# Substitutions in a nanobody against a DUF6922 protein

Our target is a bacterial DUF6922 domain-containing protein.

Target sequence: MRKNKLPEFLKKYFWDVDFEKIDEEKGALFIIHRFLDRGNDKAIRWMWRTYSKNLISEVITKRRGFSPKTANFWADLLNIDKRKVVCLQTPYLKMRQMHWPY

Starting nanobody, numbered sequentially along the chain: QVQLVESGGGLVQAGGSLRLSCAASGYTSSIVIVGWFRQAPGKEREGVAAMDTGGGPTLYADSVKGRFTISRDKGKNTVYLQMDSLKPEDTATYYCAALVSLGRGRFTRHWGQGTQVTVSS

Every structure and every effect on binding here comes from computed models of the complex, and none is measured.

## L99I

We begin with the starting nanobody as our baseline. The substitution is L99I, in CDR3, where leucine lies against the target's F73.

This candidate is predicted to destabilize the complex greatly, so we keep leucine. The model finds no reliable placement for the nanobody, leaving no new contacts to read. Isoleucine is just as hydrophobic but branches closer to the backbone, which suggests that shape matters here.

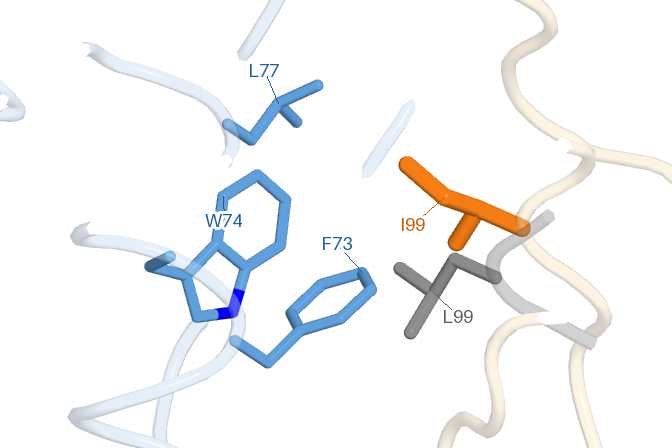
L99I near target F73, W74 and L77, with the old side chain in gray, the new one in orange and target residues in blue. Here and below, any dashes link polar atoms that lie close in one sampled model; the description keeps to bonds found in a majority of the models.

## G54W

Now to CDR2, where the backbone of G54 forms a hydrogen bond with target R49. G54W puts the largest side chain where there is none.

The change is predicted to destabilize the complex, and the baseline stands. Tryptophan keeps the backbone bond and leans against target R45, but the nanobody's D52 loses its salt bridge to that arginine. Disturbing this neighboring interaction may cost more than the ring adds.

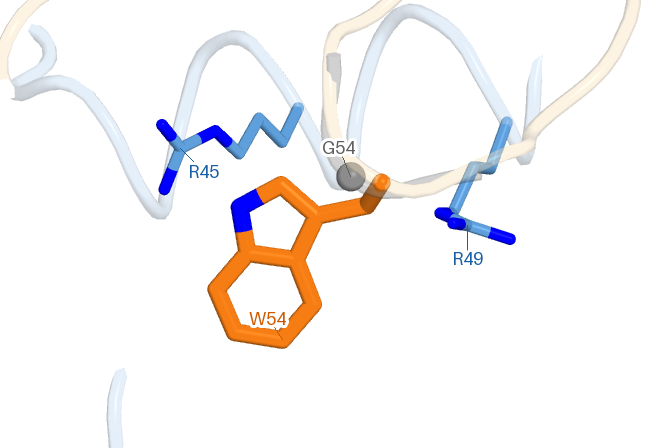
G54W beside target R45 and R49.

## R109F

In CDR3, R109 rests against the target's K69 and F73. This candidate carries R109F.

We get a large predicted stabilization of the complex, and this becomes our baseline. Phenylalanine keeps both neighbors and adds target T70. Elsewhere, the nanobody's own R45, a framework residue, gains a salt bridge with target D76. The likely explanation is that an aromatic ring suits F73, while removing a positive charge relieves repulsion from K69.

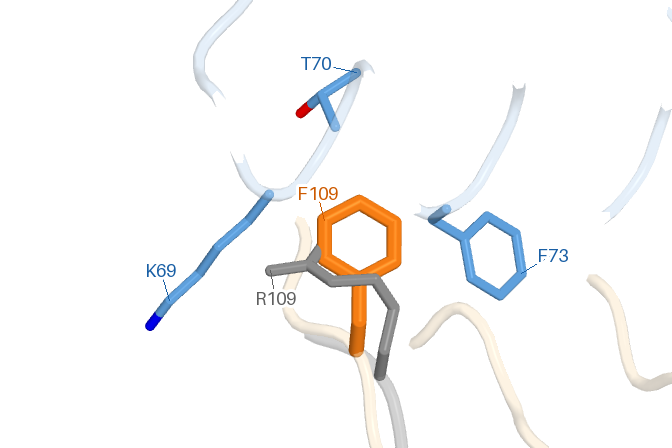
R109F with target K69, T70 and F73.

## P57Y

P57, in CDR2, touches target W48 and R49, and its backbone hydrogen-bonds to W48. What does P57Y do?

Predicted stability is essentially unchanged, so proline stays. Tyrosine keeps the interactions with W48 but lets go of R49. Other contacts shuffle, with the nanobody's S101 reaching target G39 and N40 while its V32 leaves target R45. The gains and losses seem to cancel.

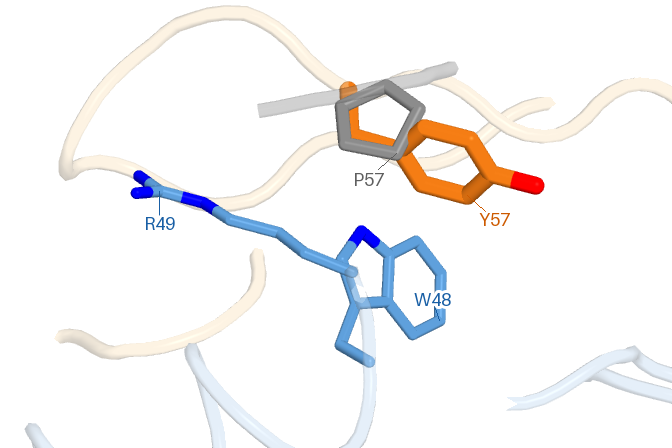
P57Y next to target W48 and R49.

## L99E

We return to CDR3 for L99E. In the current baseline, the leucine sits against both F73 and W74 of the target.

Glutamate is predicted to destabilize the complex severely, and we set it aside. Again, the model offers no trustworthy arrangement of the two proteins. A charge is probably costly against these aromatic rings. Taken with isoleucine, this suggests a site that needs both hydrophobicity and a leucine-like shape.

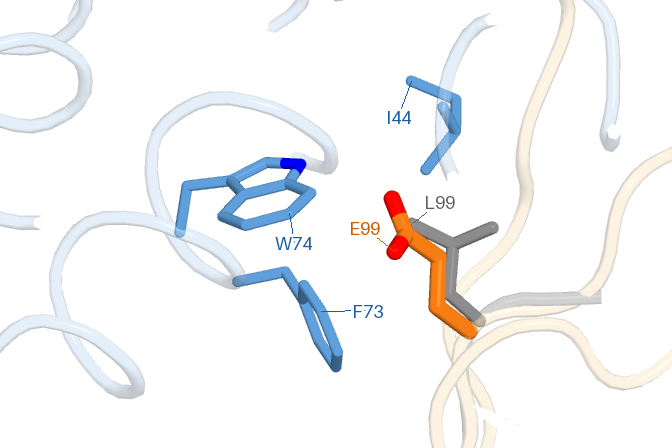
L99E laid onto the baseline's pose, with target I44, F73 and W74.

## V32A

Over in CDR1, V32 contacts target D41, I44 and R45. V32A trims it to a methyl group.

The smaller residue is predicted to stabilize the complex, so the baseline now carries R109F+V32A. Alanine still touches D41 and I44, but no longer R45. In CDR3, S101 gains a hydrogen bond to the target's G39 backbone and a contact with N40, and R104 forms a backbone-to-backbone bond with target R38.

There are losses too: the nanobody's F107 leaves target G39 and N40, and its D52 gives up the salt bridge to target R45. Less bulk plausibly lets CDR3 settle more comfortably against this target loop.

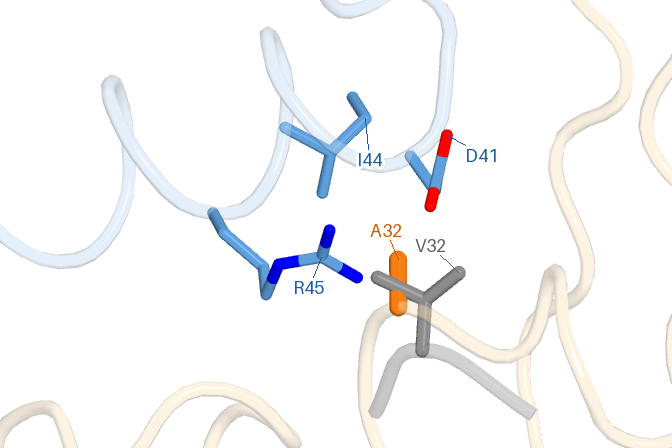
V32A among target D41, I44 and R45.

## F107P

F107, in CDR3, now lies against target L36, D37, R38 and I44. With F107P, we exchange its aromatic ring for a small one that constrains the backbone.

The complex is predicted to be about as stable as before, and we retain phenylalanine. Proline only grazes target L36, D37, G39 and I44. The nanobody loses the hydrogen bonds from I31 to target R45 and from R104 to target R38. However, its L99 reaches target I44, and its S101 gains a backbone bond with target D41, which may compensate.

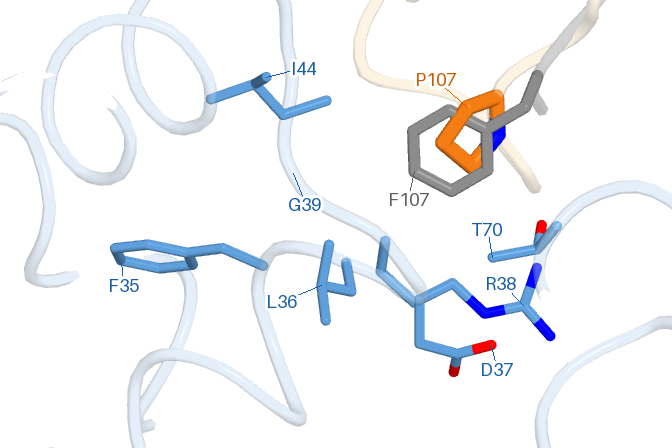
F107P with target F35 through G39, I44 and T70.

## F107Y

At the same position, F107Y adds a hydroxyl to the ring that touches target L36, D37, R38 and I44.

Here the prediction is a destabilized complex, so the baseline holds. Tyrosine hydrogen-bonds to the backbone of target F35, L36, R38 and G39 and stays against L36, D37 and R38, but it leaves I44. Perhaps the new bonds fail to repay the cost of taking a hydroxyl out of water and losing that hydrophobic contact. Extra hydrogen bonds do not guarantee a better design.

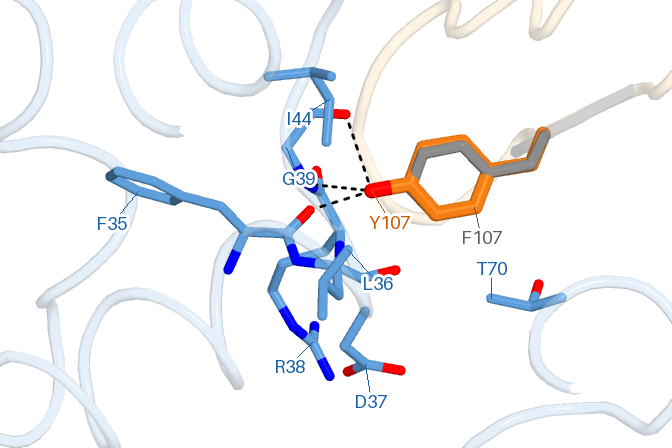
F107Y with target F35 through G39, I44 and T70.

## S101L

Still in CDR3, S101 hydrogen-bonds to the backbone of target G39 and touches N40. This candidate has S101L.

Leucine is predicted to destabilize the complex sharply, and we do not keep it. It contacts target N40 and D41, but the bond to G39 disappears, as does the one between the nanobody's R104 and target R38. A bulky hydrocarbon appears poorly matched to this polar spot.

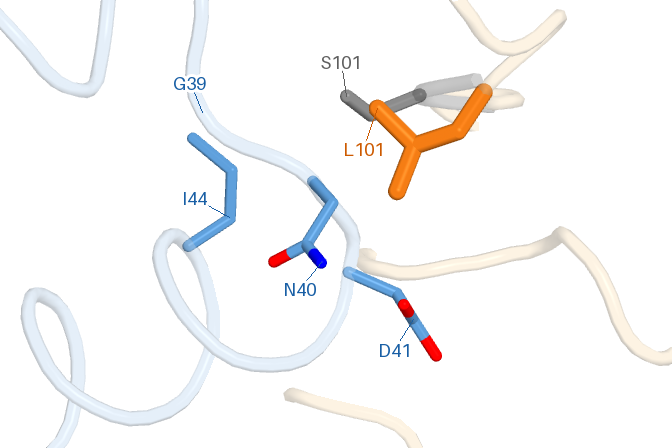
S101L near target G39, N40, D41 and I44.

## S101K

S101K replaces that same serine, next to target G39 and N40, with a long, charged side chain.

This is also predicted to destabilize the complex, though by less than leucine, and serine remains. Lysine hydrogen-bonds to the backbone of target R38 and G39 and keeps the N40 contact. The nanobody's R104 again loses its bond, and its F107 trades target L36 for G39. We can infer that hydrogen bonding helps here, but that both replacements are too large to leave the loop undisturbed.

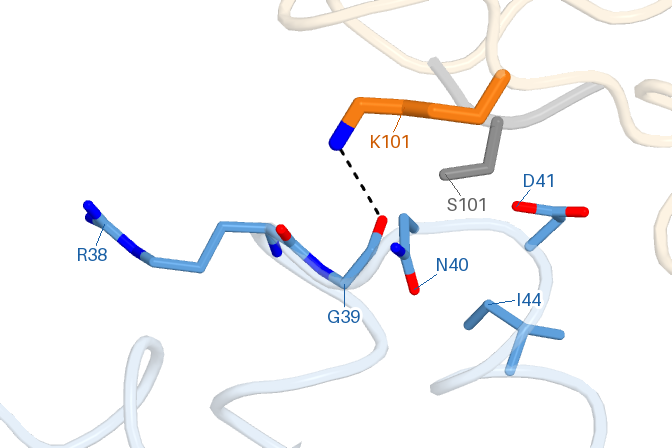
S101K with target R38 through D41 and I44.

## S30L

Back in CDR1, S30 just brushes target D41. The substitution is S30L.

We see no real change in predicted stability and leave the baseline alone. Leucine is just as marginal a neighbor of D41. The bond between the nanobody's R104 and target R38 vanishes here too, so its loss alone probably does not explain the results at position 101.

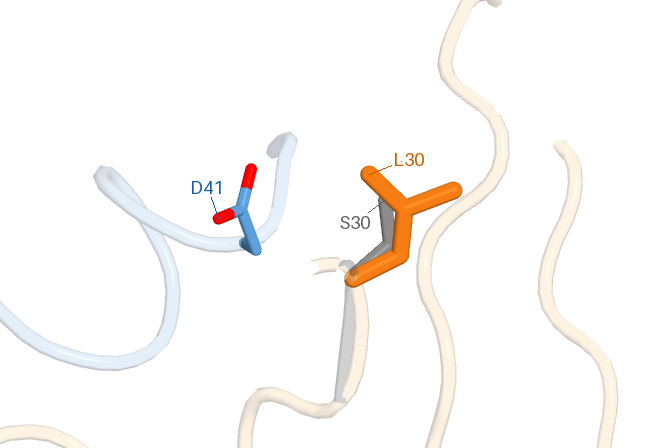
S30L near target D41.

## G105Q

G105, in CDR3, makes only glancing contact with target D37 and R38. G105Q gives it a polar side chain.

The predicted effect on stability is neutral, so glycine stays. Glutamine lies against both residues and hydrogen-bonds to D37, while the nanobody's S101 gains a backbone bond with target D41. These bonds may simply replace ones that water already supplies.

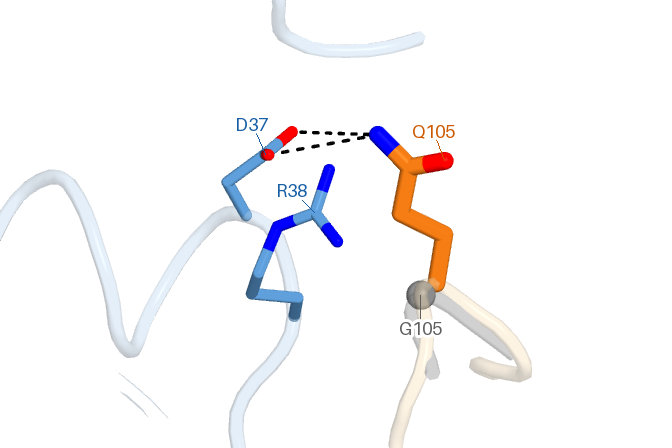
G105Q beside target D37 and R38.

## M51Q

In CDR2, M51 has only a faint contact with target W48. Here we have M51Q.

The modelled complex is neither stabilized nor destabilized, and we keep methionine. Glutamine is similarly distant, and although the nanobody's P57 slips off W48, position 51 seems to contribute little directly.

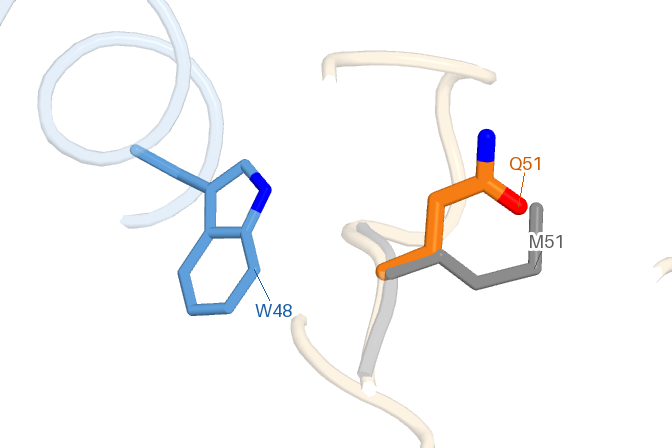
M51Q near target W48.

## R104S

R104, in CDR3, meets target R38 through a backbone-to-backbone hydrogen bond. R104S shortens the side chain and removes its charge.

Predicted stability holds level, and the baseline is unchanged. Serine makes the same bond, which is reasonable for an interaction that uses no side-chain atoms.

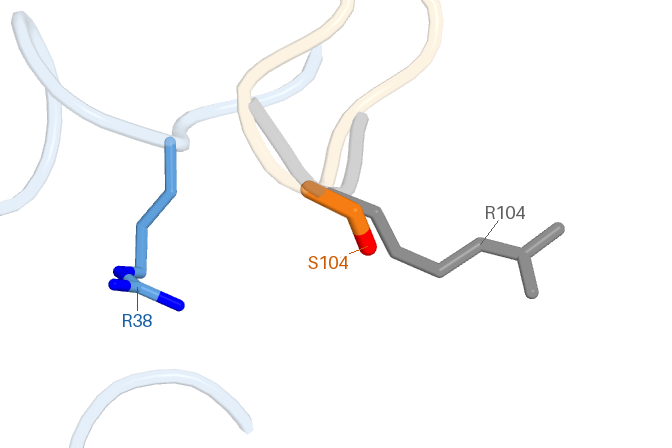
R104S next to target R38.

## G54Y

We revisit G54 in CDR2, with its backbone bond to target R49, this time as G54Y.

This candidate is predicted to match the baseline in stability and is not adopted. Tyrosine gives up the R49 bond and rests against target R45. Why does it differ from tryptophan? It is smaller, and this baseline has no salt bridge from nanobody D52 to target R45 left to lose. Either could matter.

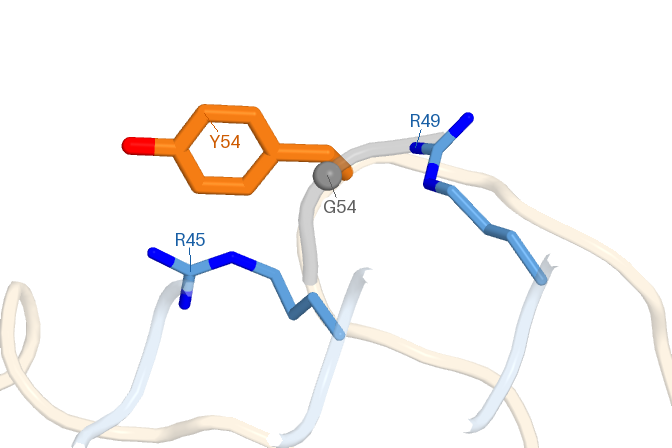
G54Y with target R45 and R49.

## G54K

G54K places a positive charge at the same glycine, whose backbone bonds to target R49.

Once more, predicted stability hardly moves, so we stay with glycine. Lysine makes the same trade as tyrosine, losing R49 and touching target R45. We might expect repulsion near these arginines, but the flexible side chain may keep its charge out in the water.

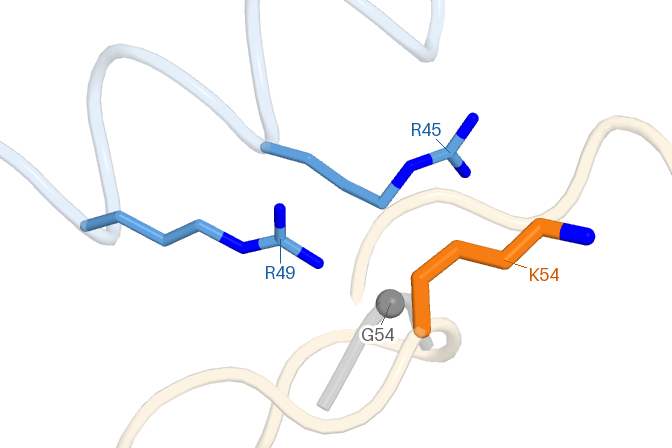
G54K with target R45 and R49.

## G105S

G105S puts a small hydroxyl-bearing side chain at the CDR3 glycine that skims target D37 and R38.

It makes no appreciable difference to predicted stability, and the baseline stands. Serine hydrogen-bonds to the backbone of D37. As with glutamine, a polar contact here seems to be tolerated without being rewarded.

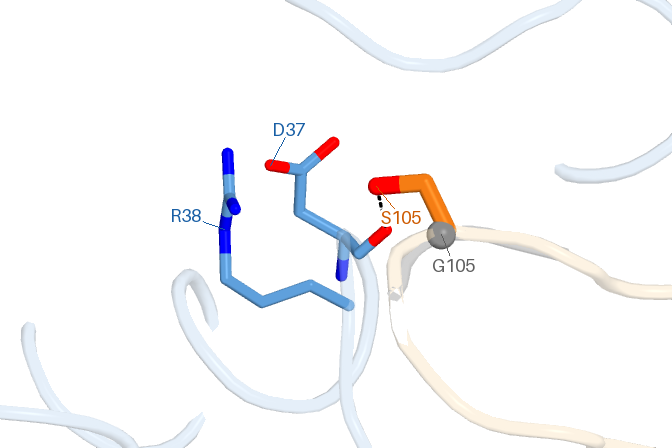
G105S beside target D37 and R38.

## What this target wants from a binder

Our best design is R109F+V32A. It has a confidently modelled interface and is predicted to form a much more stable complex than the starting nanobody.

Final sequence: QVQLVESGGGLVQAGGSLRLSCAASGYTSSIAIVGWFRQAPGKEREGVAAMDTGGGPTLYADSVKGRFTISRDKGKNTVYLQMDSLKPEDTATYYCAALVSLGRGRFTFHWGQGTQVTVSS

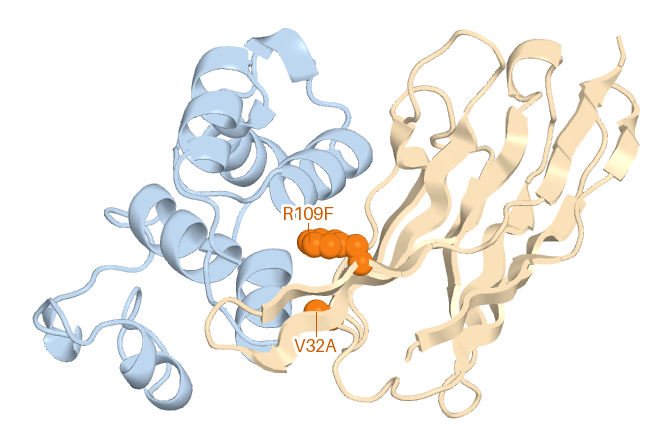
The whole final complex, with the target in pale blue, the nanobody in pale orange and the side chains that differ from the start as orange spheres.

The predictions favor hydrophobic coverage of the target's helical aromatic residues. The nanobody's L99, F109, F37 and W111 gather around target F73, while its I33, A50, P57 and L59 cover target W48. Position 109 does much better with phenylalanine than with arginine, and position 99 tolerates neither replacement for leucine.

Polar contacts accompany that core. The nanobody's D52 pairs with target R49, its I31 and T53 hydrogen-bond to target R45, and its G47 backbone engages target D76 and N79. These positions are not varied here, so their individual value is unknown.

Around target residues 36 to 44, the predictions favor a modest fit: alanine at nanobody position 32, a small hydrogen-bonding serine at 101, and a nonpolar residue at 107. Positions 30, 51, 57, 104 and 105 accept the changes tried without benefit, as does 54 with tyrosine or lysine.

What the predictions advise against is early branching or negative charge at 99, bulk at 101, tyrosine at 107 and, at least in the starting design, tryptophan at 54. They favor side chains whose size and chemistry fit the site over those that merely add contacts.